Side-chain swaps in a minibinder against a gammaproteobacterial DUF302 domain-containing protein

The binder covered a patch of the DUF302 domain-containing protein formed by the acidic face of a helix, the small residues at its end and a neighbouring nonpolar surface.

Target sequence: MVALWAPTAVLAGDGMTIVDSRFGVAETEQRLVEAIEAKGMGVMAQVDHRANARSVDLDMPPTRVVIFGNPLGGTQLMKCVPTVAIDLPMKMLIWQDGETVRIAYNRAEYLVERHGIGDCAAPVQAKMKQALDGLAHTAAGD

Starting binder, 74 residues: PYDELLAIAERSKNPEVRRRGRIYYDGLIELAAELAAGAPEAVYRYKSRQIIKLIIRLFRKHGVDPSKALALLQ

Structures and outcomes alike were computed, with each verdict resting on how a predicted interface scored and none on an experiment.

In the starting design, binder helix 2 faced the target's glutamates. R19 formed a salt bridge with target E34, R20 bridged to E34 and E37, and Y24 hydrogen-bonded to E37, while binder E16 placed a like charge near E34. On binder helix 3, Y46 lay against target N70, P71 and L72, K47 and Q50 against G40, I51 against A38 and G40, and L54 against E37. Each step altered the best design so far, the incumbent, and its swaps were carried forward only if the variant scored above it.

Step 1 combined K13D with I51K and scored below the starting design. Binder K13 had sat in a loop without lasting target contact, whereas I51 had covered target A38 and G40. The variant could not be placed reliably on the target. A charged lysine plausibly suited that small, uncharged patch poorly, although the loop swap may also have contributed.

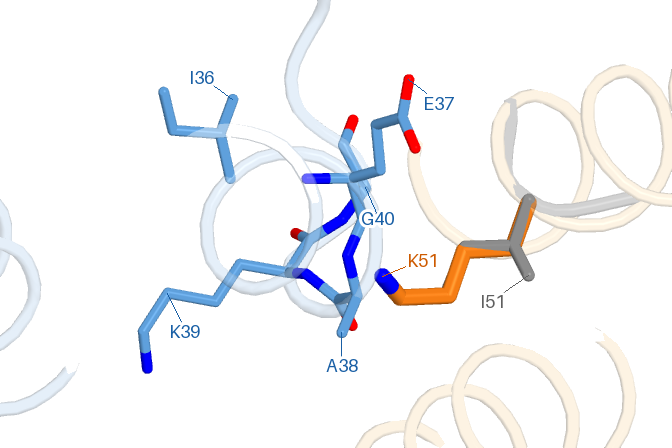
Binder I51K laid onto the earlier pose near target E37, A38 and G40, with the old side chain gray, the new one orange and target residues blue. Here and below, any dashes link polar atoms that lie close in one sampled model; only those that persist from model to model count as bonds in the text.

In step 2, R20E and K47R scored below the incumbent. Binder R20 had paired with target E34 and E37, and K47 had rested on G40, but no dependable complex emerged after the swaps. Since K47R preserved its charge, the likelier cause was repulsion between the new glutamate and the target's acidic helix.

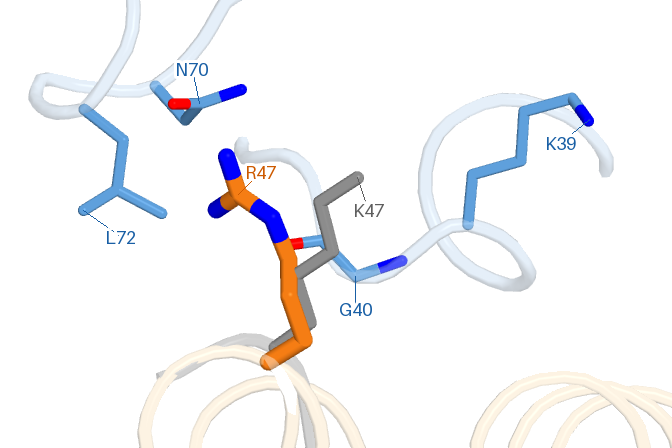
Binder K47R, overlaid on the earlier pose beside target K39, G40, N70 and L72.

Step 3 placed V43I and K47T on helix 3, and the pair scored below the incumbent. Binder V43 had only grazed target L72, while K47 had lain against G40. The variant's position was uncertain, so the contacts did not explain the loss.

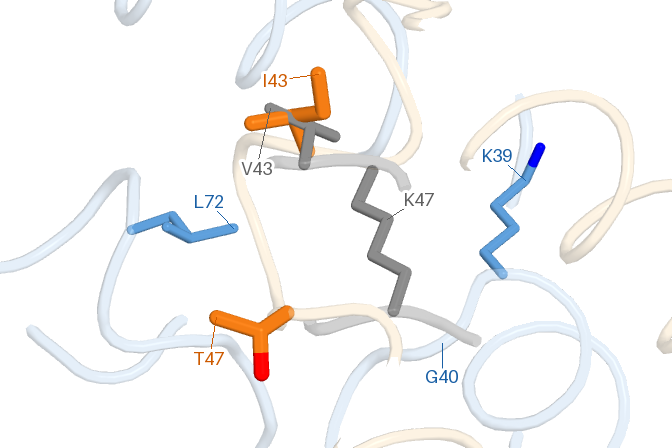
Binder K47T and V43I on the earlier pose, with target K39, G40 and L72.

With I23L and A39E, step 4 scored above the incumbent and replaced it. On helix 2, leucine settled against target E34 and A38, which isoleucine had only brushed. In the loop before helix 3, binder E39 formed a salt bridge with target K127, where alanine had made no regular contact. The closer packing, the added charge pair or both could have accounted for the gain.

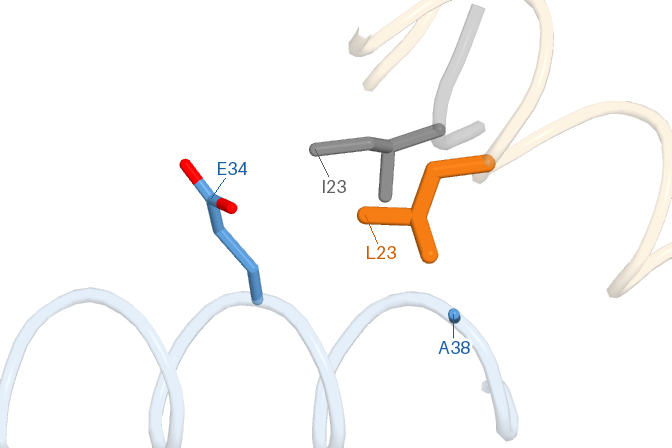
Binder I23L beside target E34 and A38.

Step 5, R19H with I51W, scored far below the new incumbent. Binder R19 had bridged to target E34 and I51 had covered A38 and G40, but the variant had no trustworthy pose. Histidine is shorter than arginine and mostly neutral, and tryptophan may have been too bulky for a site so near the target's backbone.

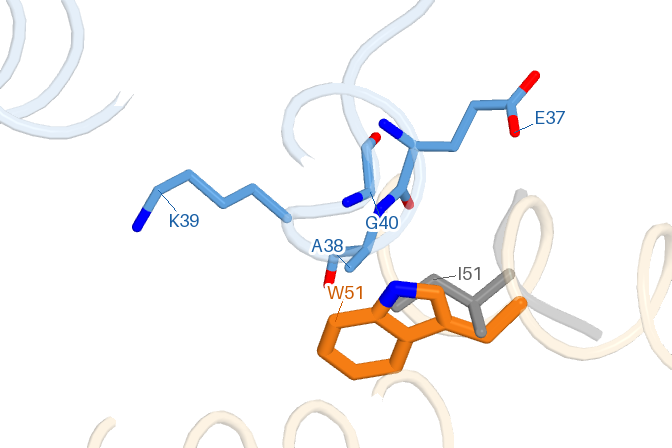
Binder I51W superimposed on the earlier pose at target E37, A38, K39 and G40.

R20Y and Q50S followed in step 6 and scored far below the incumbent. In that incumbent, binder R20 paired with target E34 and Q50 lay over G40. The new contacts could not be assigned, but tyrosine removed a positive charge facing the acidic helix, and serine was perhaps too short to cover the glycine.

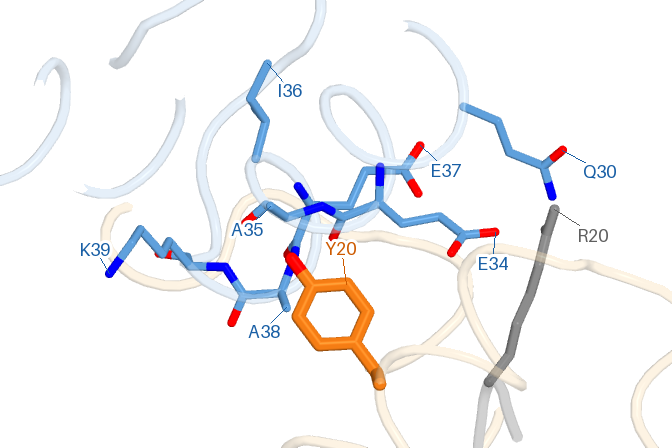
Binder R20Y on the earlier pose, near target Q30, E34, E37 and A38.

The step 7 variant, carrying R19Q and K47N, scored below the incumbent. Binder Q19 lost the salt bridge to target E34 and found no other steady partner. N47 stayed against target G40 and added a hydrogen bond to N70, and binder E16 no longer sat close to E34. The lost charge pair apparently outweighed these seemingly favorable changes.

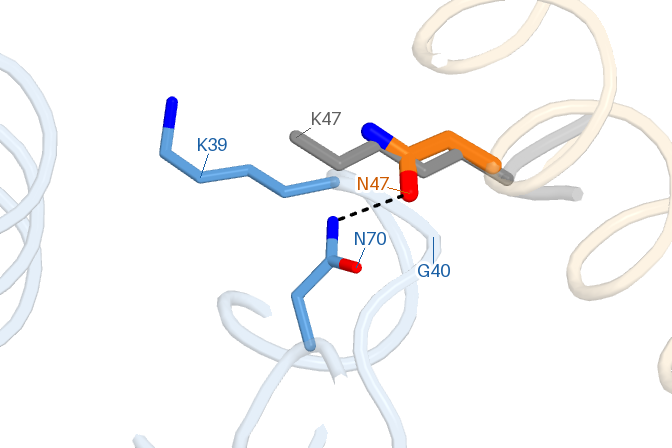
Binder K47N with target K39, G40 and N70.

Step 8 paired K47T with L54H and scored far below the incumbent. The original helix 3 residues had leaned on target G40 and E37, respectively, and the variant's docking was unresolved. Both variants containing K47T had now fared poorly, but each carried a second swap, so threonine could not be blamed alone.

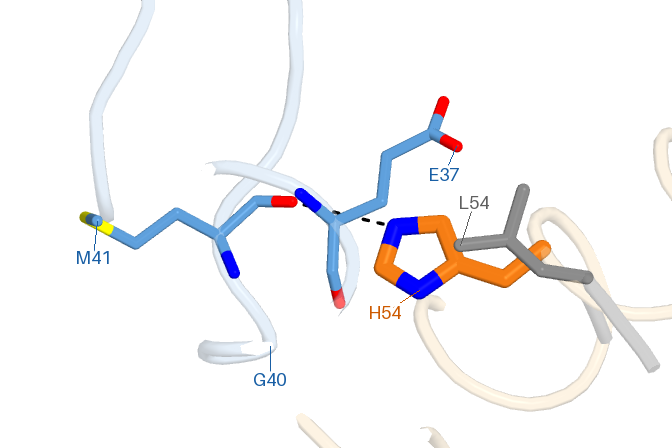
Binder L54H with target E37, G40 and M41.

In step 9, L23I and L54T scored far above the incumbent, and both were kept. The restored I23 again made only glancing contact with target E34 and A38, while T54 took over the contact with E37. Binder Y24 gained packing against target E37 and A38, as did K47 against L72. A smaller, polar threonine may have suited the neighbouring glutamate and let the helices seat more closely. The leucine from step 4 was evidently not needed to score above the start.

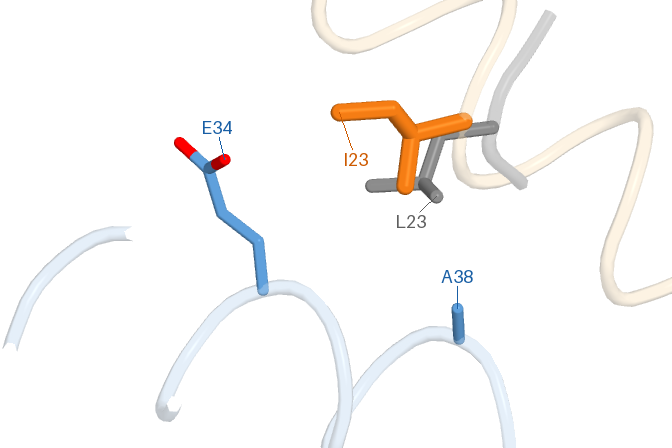
Binder L23I next to target E34 and A38.

Step 10 shortened adjacent helix 3 residues through Q50N and I51V, and it scored far below the incumbent. Both had touched target G40, with I51 also reaching A38. No reliable arrangement was predicted for the variant, possibly because trimming both at once left the end of the target helix poorly covered.

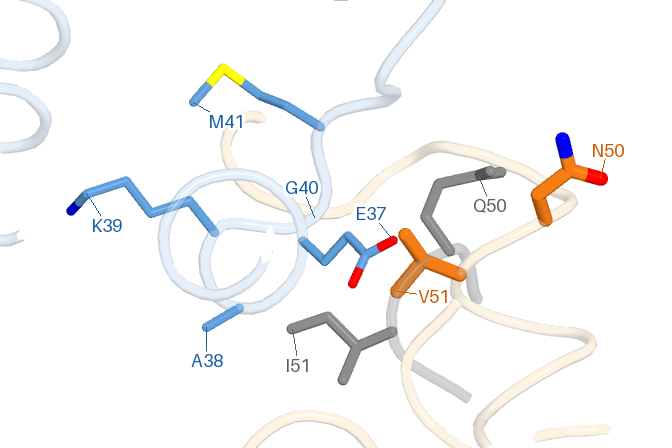
Binder I51V and Q50N overlaid on the earlier pose along target E37 to M41.

I23M and I51L, the swaps of step 11, scored far below the incumbent. Methionine pressed more fully on target E34 and A38, but L51 kept A38 and lost G40, and binder K47 parted from target L72. As in step 9, more contact at position 23 did not mean a better design. The longer methionine or the differently branched leucine may have shifted helix 3.

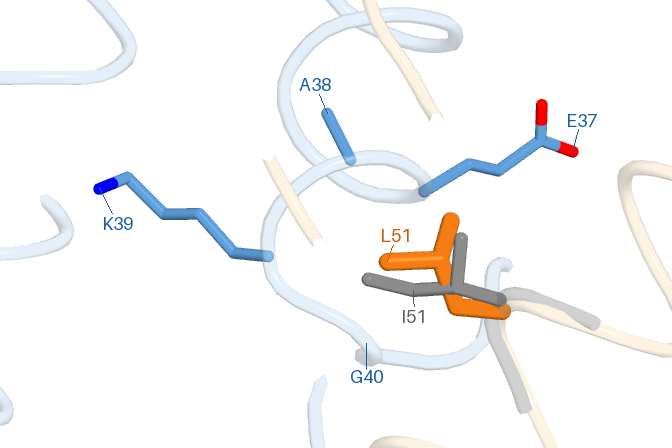
Binder I51L facing target E37, A38, K39 and G40.

Step 12 introduced R20L and G27A on helix 2, and the result scored far below the incumbent. Leucine still touched target E34 but could not form the salt bridges to E34 and E37. Binder A27 rested on target A38, which glycine had scarcely reached, while I51 lost its own contact there. The missing charge was a likely cause, perhaps compounded by the new methyl group displacing I51.

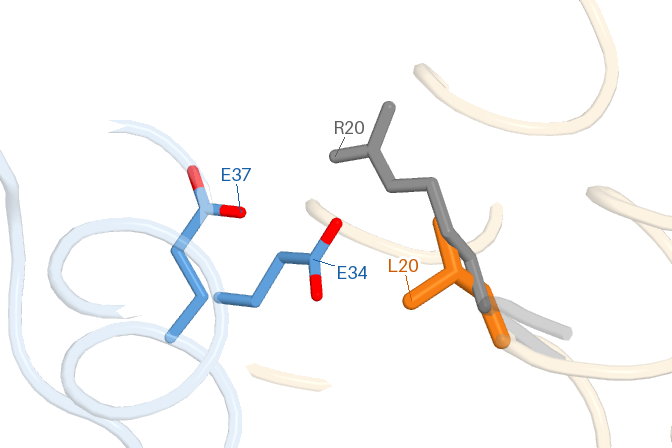
Binder R20L opposite target E34 and E37.

For step 13 the swaps were R20H and Y24F, which scored far below the incumbent. Binder H20 touched and hydrogen-bonded to target E34 but formed no salt bridge. F24 stayed against target E37 and A38, losing the hydrogen bond to E37 and the contact with E34. Target E37 was thus deprived of its polar partners, which probably mattered more than the accompanying separation of binder E16 from E34.

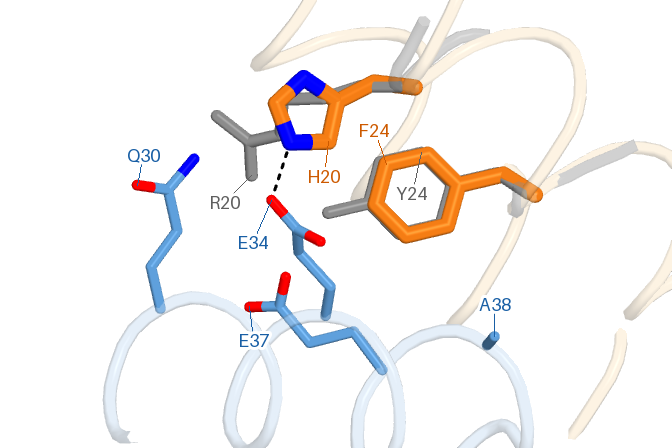
Binder Y24F and R20H with target Q30, E34, E37 and A38.

Step 14, L31A with K47Q, scored about level with the incumbent, which stayed in place. Position 31 on helix 2 had no persistent target contact with either side chain. Binder K47 had lain against target G40 and L72, whereas glutamine only skimmed K39, G40 and K127. This suggested that neither the lysine's charge nor its packing was essential.

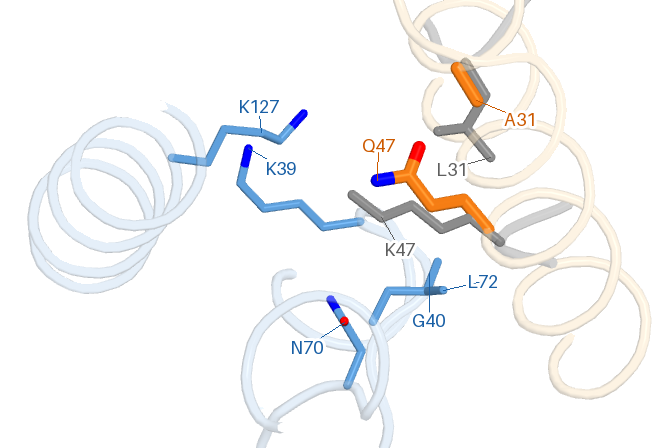
Binder K47Q and L31A with target K39, G40, N70, L72 and K127.

A42E and I51V were combined in step 15, which scored above the incumbent and succeeded it. Position 42 on helix 3 made no steady target contact before or after. V51 exchanged isoleucine's packing on target A38 and G40 for light contact along E37 to G40, and binder K47 left target L72. These contacts did not explain the gain. Valine was nonetheless acceptable here, which pointed to Q50N, or the combination, as the trouble in step 10.

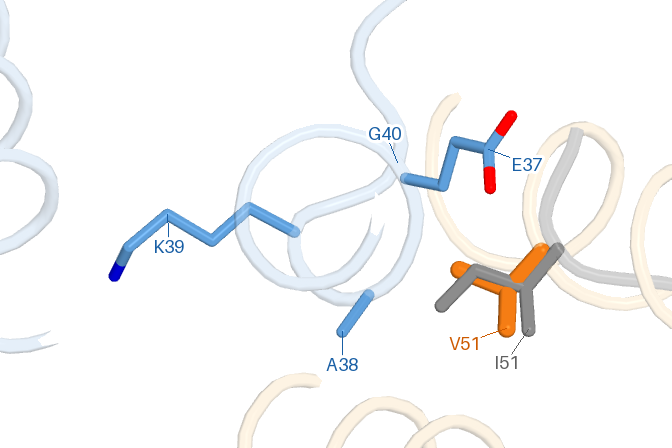
Binder I51V beside target E37, A38, K39 and G40.

In step 16, E16Q and E39D scored far below the incumbent. Binder E16 had sat near the like charge of target E34, and E39 had bridged to K127. The variant could not be positioned with confidence. Removing a repulsion would be expected to help, so aspartate's shorter reach was a plausible cause, though an unseen role for E16 was not excluded.

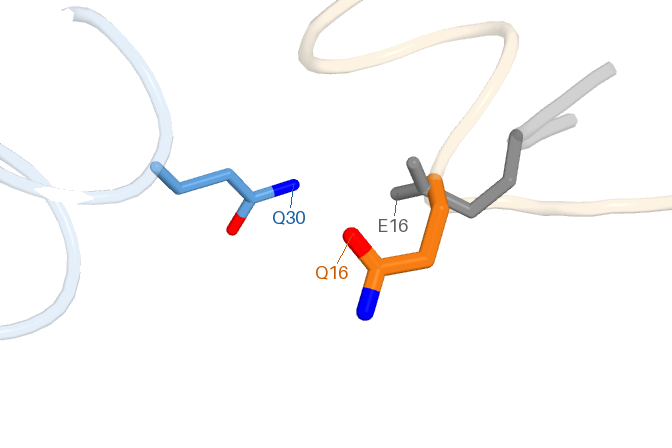
Binder E16Q on the earlier pose, near target Q30.

Step 17 made the alanine swaps E39A and T54A and scored below the incumbent. The loop's salt bridge to target K127 disappeared, while A54 still touched E37. Binder R57 gained a salt bridge to target E37, and Y24 lost its packing on E34. The new charge pair seemingly did not make up for these losses.

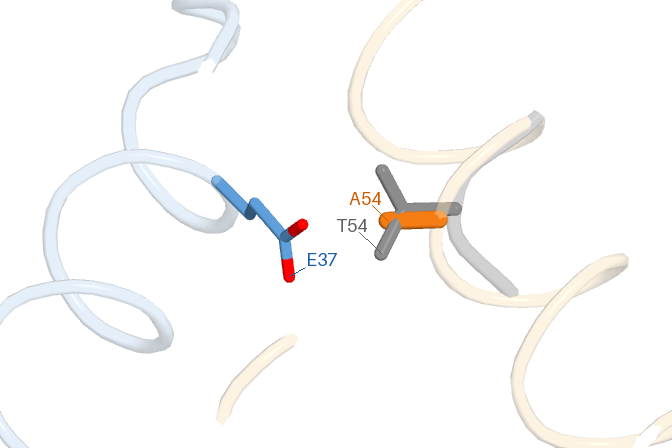
Binder T54A against target E37.

With R20K and K47A, step 18 scored roughly the same as the incumbent and was not carried forward. Binder K20 retained the packing and salt bridge with target E34, though not the bridge to E37. A47 only brushed target K39 and G40, and binder V43 lost its packing on L72. A positive charge reaching E34 thus appeared sufficient at position 20, and a long side chain dispensable at 47.

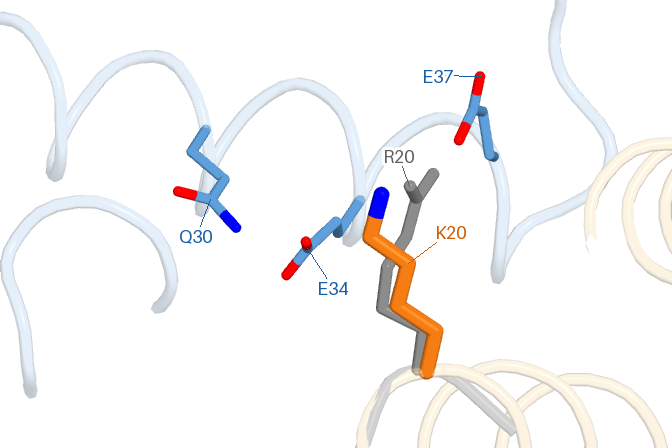
Binder R20K with target Q30, E34 and E37.

Step 19 joined R20L to E39N and scored far below the incumbent. Leucine kept contact with target E34, but position 20 lost its bridges to E34 and E37, and position 39 its bridge to K127. Binder I23 and Y24 also ceased to lie against E34. R57 again paired with target E37, which apparently could not offset the loss of charge pairs at two separate sites.

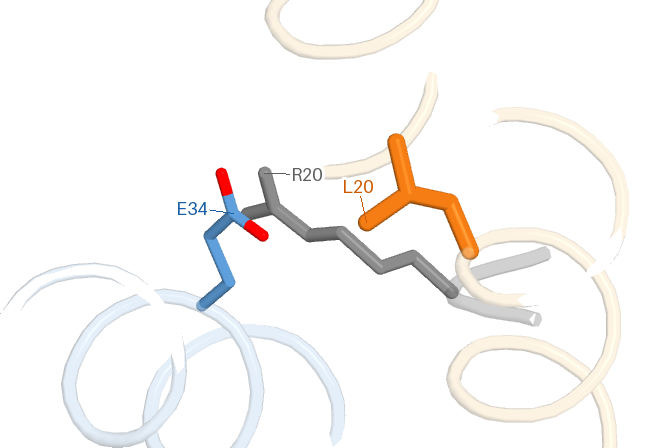
Binder R20L beside target E34, with the old binder laid onto the new pose.

The best design overall was that of step 15. It differed from the start by A39E, A42E, I51V and L54T, scored far above it and had a confidently predicted interface.

Final binder sequence: PYDELLAIAERSKNPEVRRRGRIYYDGLIELAAELAAGEPEEVYRYKSRQVIKTIIRLFRKHGVDPSKALALLQ

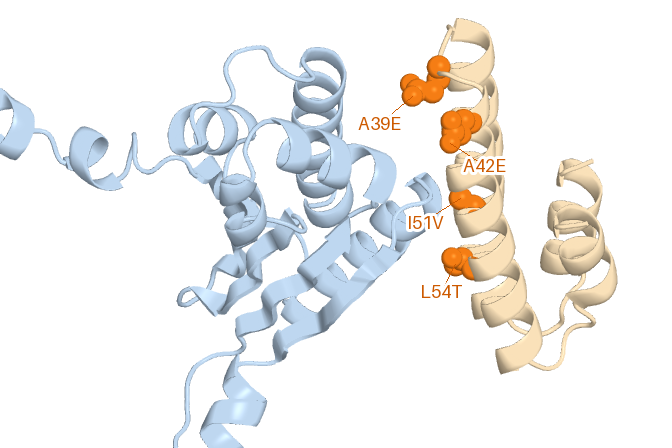
The whole final complex, with the target pale blue, the binder pale orange and the side chains that differ from the start as orange spheres.

Because swaps always came in pairs, the preferences at single positions remained inferences. The predictions favored positive charge at binder positions 19 and 20, facing target E34 and E37, with arginine at 19 and arginine or lysine at 20. Every variant that gave up either charge scored below its incumbent. They also favored tyrosine at 24, able both to pack on the target helix and to hydrogen-bond to E37, and a glutamate at 39 long enough to reach target K127.

Around target E37, A38 and G40, the predictions favored binder side chains of modest size: isoleucine at 23, glutamine at 50, valine or isoleucine at 51 and threonine at 54. Binder V43 and Y46 covered target L72, with Y46 also on P71, although that tyrosine was never varied. Position 47 tolerated glutamine or alanine. The changes to avoid, as modelled, were neutral residues at 19 or 20, an acid at 20, shorter side chains at 39 or 50, lysine, tryptophan or leucine at 51, and histidine at 54.